# Mutating a nanobody against a Sneathia thioredoxin family protein

A tyrosine on a helix of the target lies among the side chains and backbone of two nanobody loops, CDR1 and CDR3. The site extends from there across a second helix to a stretch of strands and loops. The target is a thioredoxin family protein from an uncultured Sneathia species.

Target sequence: MKKVLLIALLNMLAFSQVTYCKIIEYNKGNDTVELYKTLTQNKKIIVEFYSPTCEPCKRMSVTLNEIQDKIKYDIIKINYRKYNNISELYDINSVPRIIVFENGKPTKQIRGAWDNKYLIENLK

Starting nanobody: QVQLVESGGGVVQTGDSLMLSCTVSGHTLSYLSVGWFRQTPRKQREFVAAIGSFDDETIYGNSVKGRFTVSRDNAKNMVYLRMNSLKPEDTAVYFCAVVVLTFSTTPRPSNVLYWGQGTQVTVSS

All structures and outcomes here are computed at the binding interface, not measured. Numbering is sequential along each chain rather than by an antibody scheme. Mutations are always in the nanobody, and each mutant is built on and compared with the reference, the best design so far.

## Ser53Gly/Phe103Asn

Ser53 in CDR2 hydrogen-bonds to the backbone of target Asn103. Phe103 in CDR3 lies against the target's Ile99, Pro106, Thr107, Lys108 and Gln109, a mostly strand surface. Predicted affinity falls sharply, and the mutant has no reliable placement. Removing a hydroxyl and a broad ring together plausibly costs too much grip.

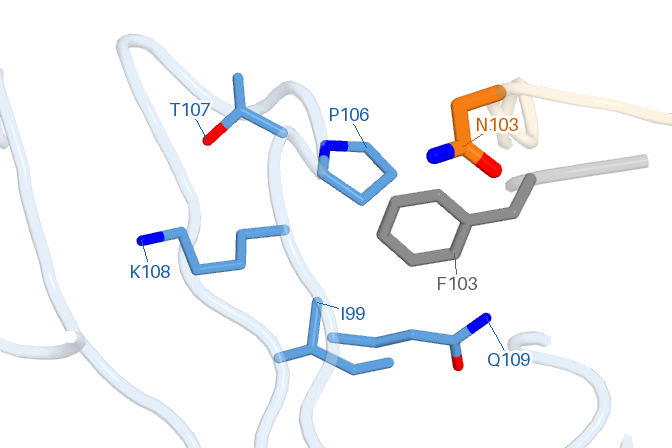
Phe103Asn, overlaid on the earlier pose, by target Ile99 and Pro106 to Gln109, with the old side chain gray, the new one orange and target residues blue. These views use one predicted model apiece and draw its polar contacts as dashes; a bond that most other predictions lack is treated as absent in the text.

## Leu101Ser/Phe103Val

Leu101 in CDR3 only grazes target Lys105 and Pro106, while Phe103 covers the strand surface. Predicted affinity falls. Ser101 rests on Pro106, but Val103 reaches just Pro106 and Gln109, and contacts with target Gln41 and Tyr90 are lost. Valine is probably too small to replace the ring.

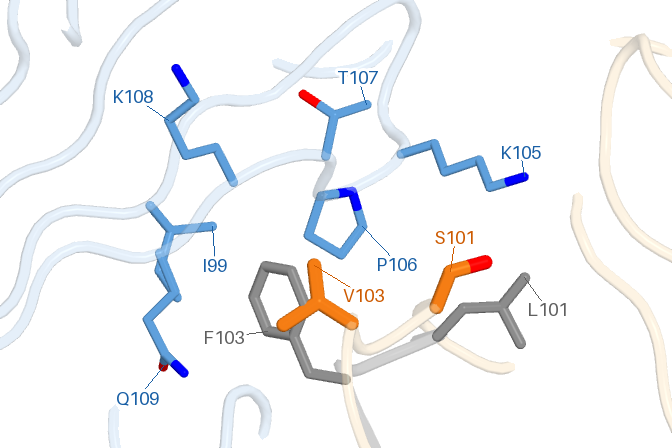
Leu101Ser/Phe103Val with target Ile99 and Lys105 to Gln109.

## His27Glu/Leu101Gln

His27 in CDR1 brushes target Val33 and Lys37, and Leu101 is similarly loose by target Lys105 and Pro106. Predicted affinity rises sharply, making this the reference. Glu27 forms a salt bridge with Lys37, while Gln101 lies along Lys105 and hydrogen-bonds to the target's Gly104 backbone. Nanobody Tyr31 gains a backbone hydrogen bond to target Tyr36. Both new side chains seem to suit their polar surroundings, though their shares cannot be separated.

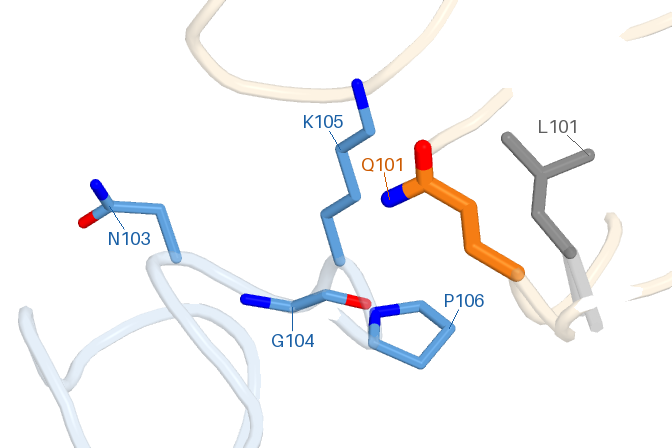
Leu101Gln beside target Asn103, Gly104, Lys105 and Pro106.

## Thr102Met/Asn111Ile

In CDR3, Thr102 touches target Tyr90, and Asn111 hydrogen-bonds to target Asp91 and the Leu89 backbone. The mutant shows a large fall in predicted affinity. Met102 still meets Tyr90, but Ile111 cannot make the side-chain hydrogen bonds, and nanobody Arg108 loses its salt bridge with Asp91. The acid is probably left short of polar partners.

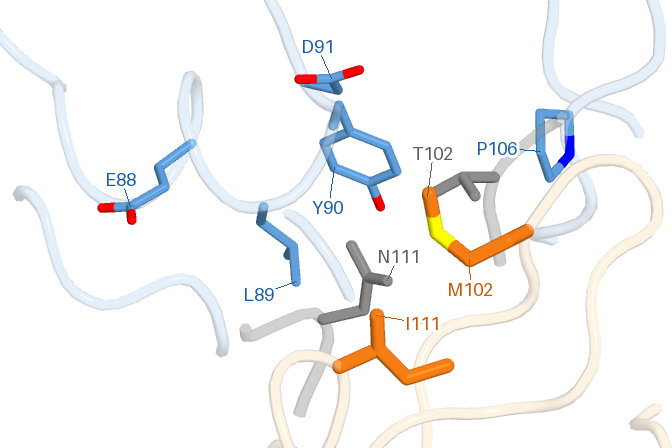
Thr102Met/Asn111Ile with target Glu88 to Asp91 and Pro106.

## Phe103Val/Val112Leu

Phe103 spans the strand surface, and Val112 in CDR3 skims target Leu89. Predicted affinity falls steeply, with no dependable binding pose. Losing the ring is a likely contributor, but Val103 keeps a pose alongside Ser101, so Leu112 or the changed background may matter too.

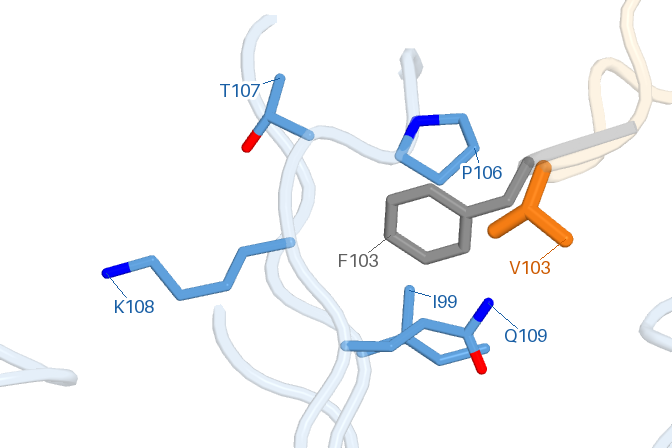
Phe103Val against target Ile99 and Pro106 to Gln109.

## Tyr31His/Asn111Asp

Tyr31 in CDR1 makes backbone hydrogen bonds with target Tyr36 and Thr40 and leans on Gln41. Asn111 bonds to target Leu89 and Asp91. Predicted affinity falls. His31 hardly reaches the helix, Asp111 touches Leu89 without hydrogen bonding, and the Glu27 salt bridge disappears. Either mutation could be responsible.

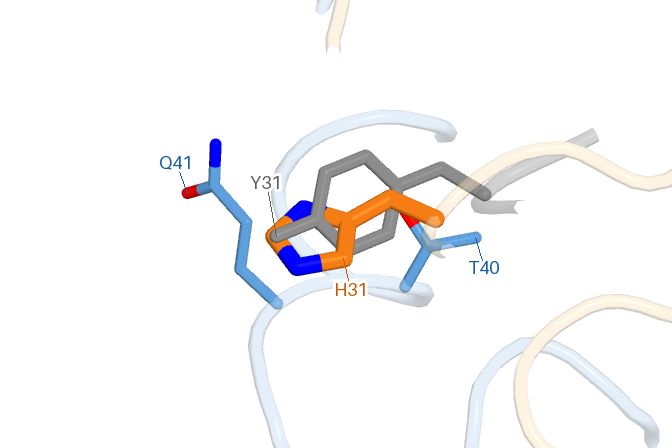
Tyr31His near target Thr40 and Gln41.

## Ser53Asp

Ser53 hydrogen-bonds to the target's Asn103 backbone. With aspartate here, predicted affinity falls. The bond is gone, Asp53 only grazes target Lys105, and neighboring Phe54 leaves Asn103. The position may need a hydrogen-bond donor, which a carboxylate lacks.

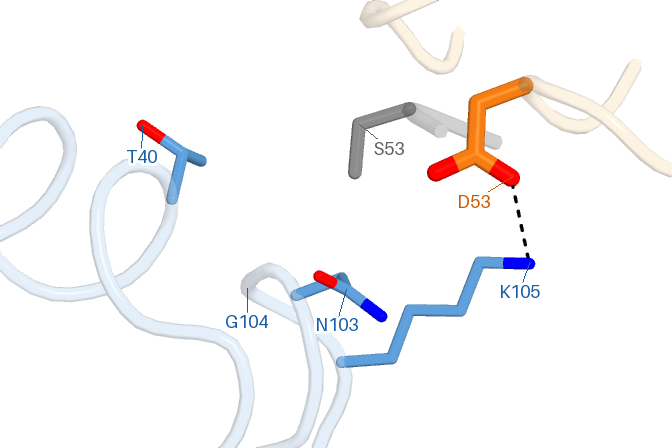
Ser53Asp with target Thr40, Asn103, Gly104 and Lys105.

## Ser33Gly/Phe103Trp

Ser33 in CDR1 makes a backbone hydrogen bond with target Tyr36, and Phe103 sits on the strand surface. Predicted affinity falls a long way. Gly33 keeps the bond and Trp103 touches the same residues as before, yet Asn111 loses its hydrogen bonds. The bulkier ring may displace CDR3, or glycine may loosen CDR1.

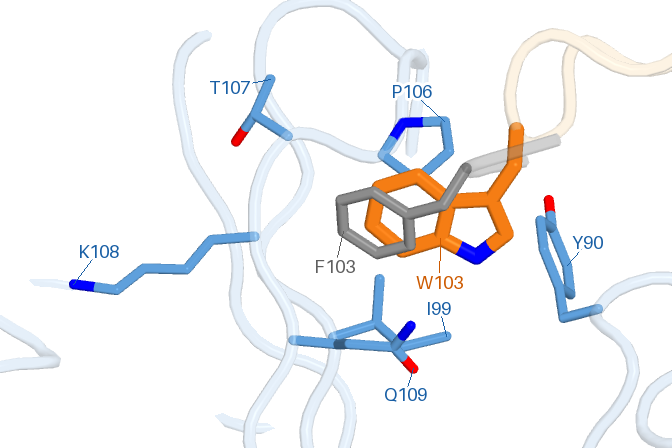
Phe103Trp among target Tyr90, Ile99 and Pro106 to Gln109.

## Phe54Leu/Phe103Tyr

Phe54 in CDR2 rests on target Asn103, and Phe103 reaches across to target Ile99. The fall in predicted affinity is large. Leu54 keeps its contact, but Tyr103 loses target Ile99 and Thr107. An added hydroxyl may fit poorly near the nonpolar isoleucine, although the smaller Leu54 could also contribute.

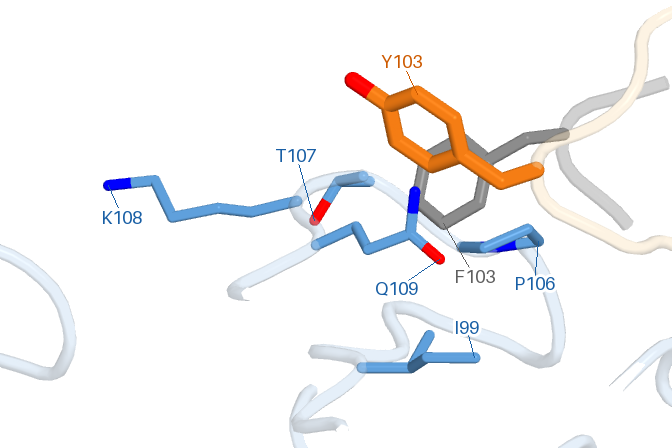
Phe103Tyr with target Ile99 and Pro106 to Gln109.

## Gly52Leu/Ser53Asn

Gly52 in CDR2 has no lasting contact with the target, and Ser53 bonds to the target's Asn103 backbone. Predicted affinity rises, and both mutations join the reference. Asn53, a donor like serine, keeps that bond, while Leu52 stays off the target. Nanobody Asp55 loses its salt bridge to target Lys105, and Tyr31 its bond to target Tyr36. The contacts do not explain the gain.

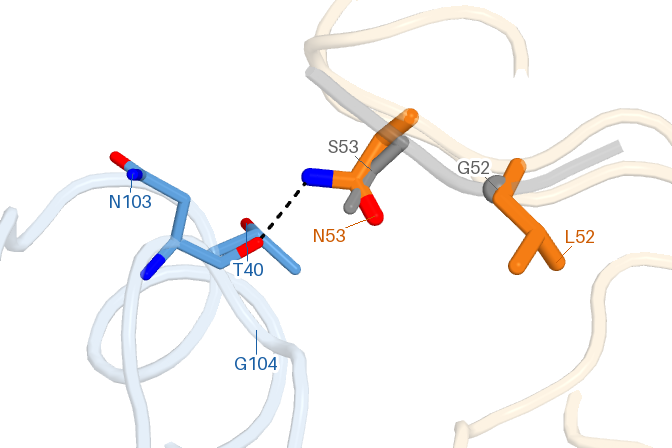
Gly52Leu/Ser53Asn near target Thr40, Asn103 and Gly104.

## Tyr114Ile

Tyr114, at the end of CDR3, lies against target Val33. Predicted affinity rises, so Ile114 is carried forward. It makes little contact itself, but neighboring Leu113 now reaches target Thr32 and Val33. The smaller side chain may let that leucine settle onto the helix.

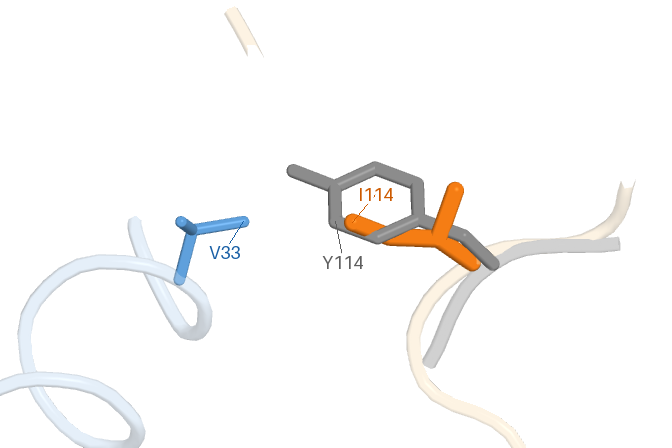
Tyr114Ile beside target Val33.

## Tyr31Phe/Leu32Glu

Tyr31 touches target Gln41 and makes a backbone hydrogen bond with Thr40, while Leu32 sits on target Tyr36. Here predicted affinity falls. Phe31 drifts off the target, and although Glu32 still meets Tyr36, the bonds from nanobody Ser33, Asn53 and Glu57 are lost. The missing hydroxyl or the charge beside an aromatic ring may shift the pose.

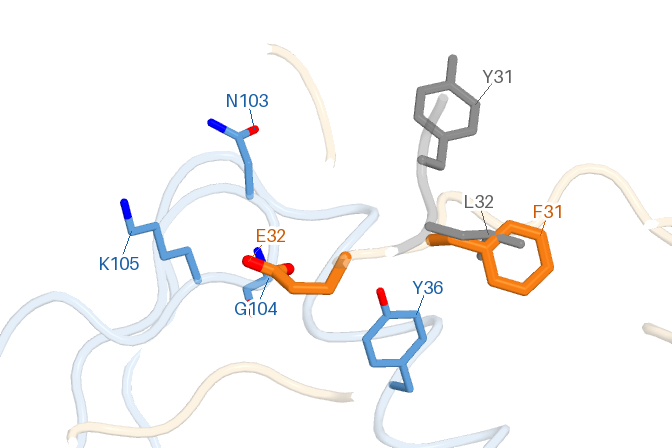
Tyr31Phe/Leu32Glu, with the old binder overlaid on the new pose, by target Tyr36 and Asn103 to Lys105.

## Arg108Lys

Arg108 in CDR3 forms a salt bridge with target Asp91. Predicted affinity is essentially unchanged, and the reference keeps arginine. Lys108 preserves the bridge, suggesting that either positive side chain can serve.

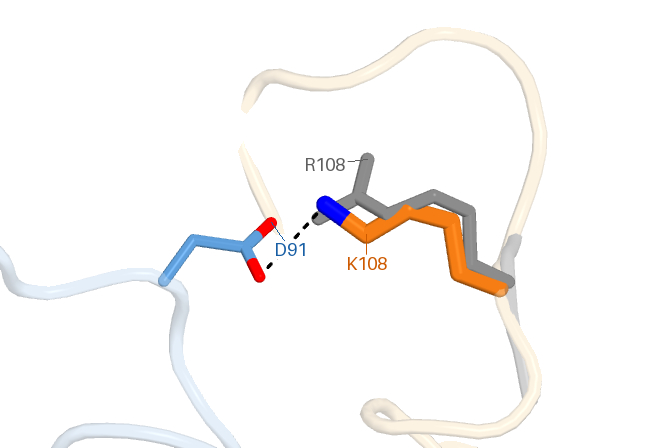
Arg108Lys next to target Asp91.

## Asn111Asp

Asn111 hydrogen-bonds to target Asp91 and the Leu89 backbone. On its own, this mutation makes predicted affinity fall sharply. Asp111 loses both bonds, and nanobody Thr102 also lets go of Asp91. Aspartate has nearly the same shape, so the likely cause is trading a donor for a negative charge beside the target's acid.

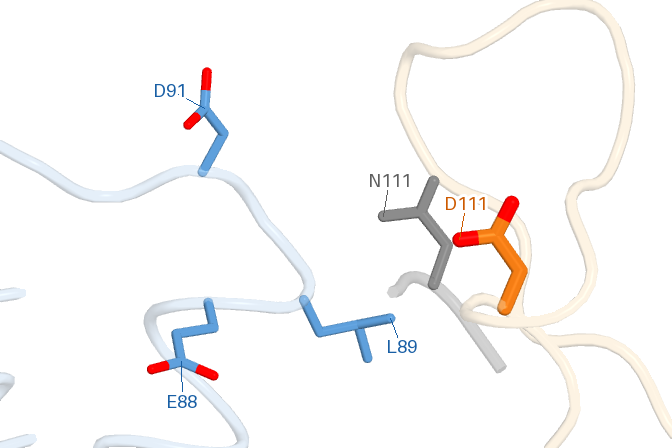
Asn111Asp with target Glu88, Leu89 and Asp91.

## Tyr31Phe/Leu113Asp

Tyr31 meets target Thr40 and Gln41, and Leu113 covers target Thr32, Val33 and Tyr36. Predicted affinity falls heavily. Asp113 hydrogen-bonds to Thr32 and touches target Leu89 but leaves Val33 and Tyr36, while Phe31 only skims the helix. The new bonds probably cannot repay placing a charge on a largely nonpolar patch, though Phe31 may share the cost.

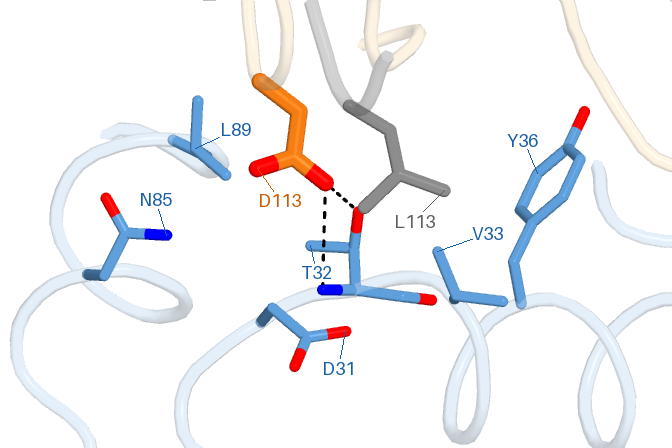
Leu113Asp among target Asp31, Thr32, Val33, Tyr36, Asn85 and Leu89.

## Tyr31His/Phe103Asn

Tyr31 contacts target Thr40 and Gln41 on the helix, and Phe103 covers the strand surface. A large fall in predicted affinity follows. His31 makes a backbone hydrogen bond with target Tyr36 instead, and the nanobody's Asn103 merely brushes target Pro106 and Gln109. The Glu27 and Glu57 salt bridges vanish, though Asp55 regains its own. A small amide seems a poor substitute for the ring.

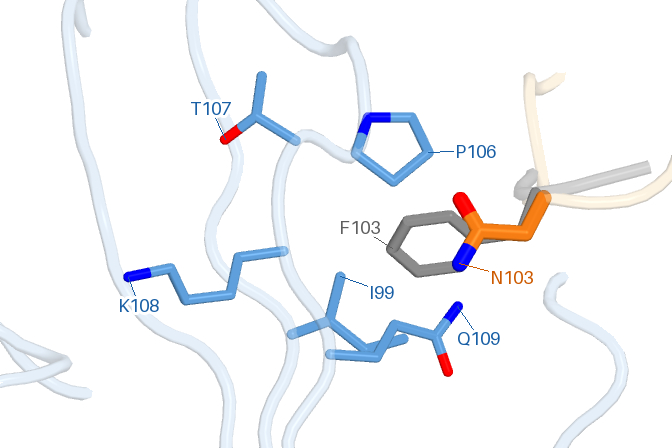
Phe103Asn by target Ile99 and Pro106 to Gln109.

## Asn111Gln

Asn111 bridges target Asp91 and the Leu89 backbone. Predicted affinity falls sharply with glutamine. Gln111 makes neither hydrogen bond, and Thr102 loses target Tyr90 and Asp91. The amide is retained, so its longer reach probably spoils the geometry.

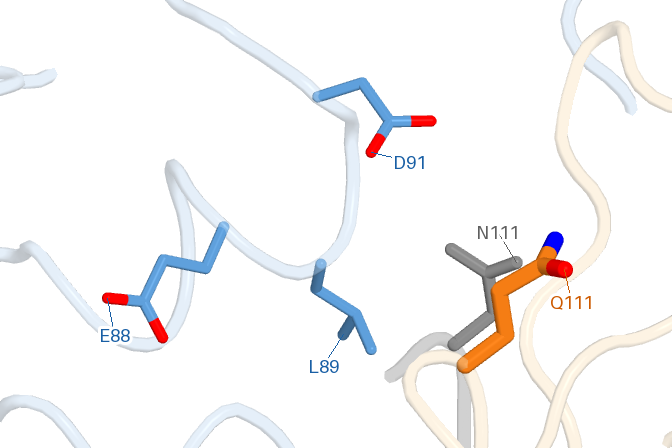
Asn111Gln with target Glu88, Leu89 and Asp91.

## The final design and what the target wants

The best design carries His27Glu/Gly52Leu/Ser53Asn/Leu101Gln/Tyr114Ile. Its interface is confidently modelled, and its predicted affinity is far above that of the start.

Final nanobody: QVQLVESGGGVVQTGDSLMLSCTVSGETLSYLSVGWFRQTPRKQREFVAAILNFDDETIYGNSVKGRFTVSRDNAKNMVYLRMNSLKPEDTAVYFCAVVVQTFSTTPRPSNVLIWGQGTQVTVSS

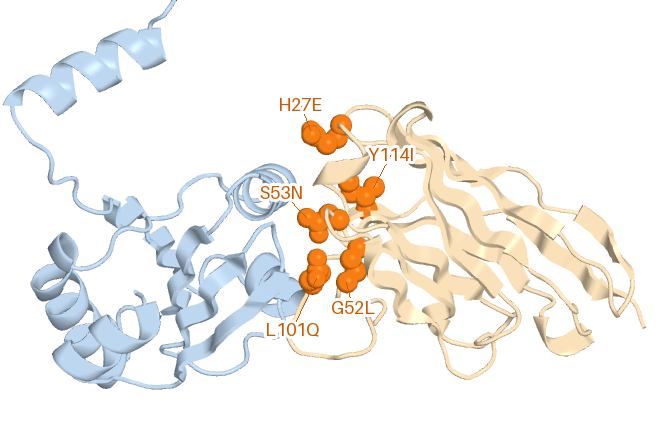
The final complex, with the target pale blue, the nanobody pale orange and side chains that differ from the start as orange spheres.

Around target Asp91, the predictions favor a precise polar network: asparagine at nanobody position 111, supported by Thr102 and either arginine or lysine at 108. On the strand surface they favor phenylalanine at 103. Every mutant replacing it fares worse, although each carries a second mutation.

On the helix bearing target Tyr36, they favor nonpolar packing from nanobody Leu32, Val98, Val100 and Leu113, with Tyr31 retained and isoleucine rather than tyrosine at 114. Glu27 and Glu57 pair with target Lys37 and Lys105. A neutral donor at 53 and glutamine at 101 suit the loop at target Asn103 and Gly104, though the gains with Glu27, Gln101, Leu52 and Asn53 all come from paired mutations.

The clearest things to avoid are aspartate at 53 or 111 and a longer amide at 111. With less certainty, the predictions also disfavor acids at 32 or 113 and any swap of Tyr31 or Phe103, even for a similar ring.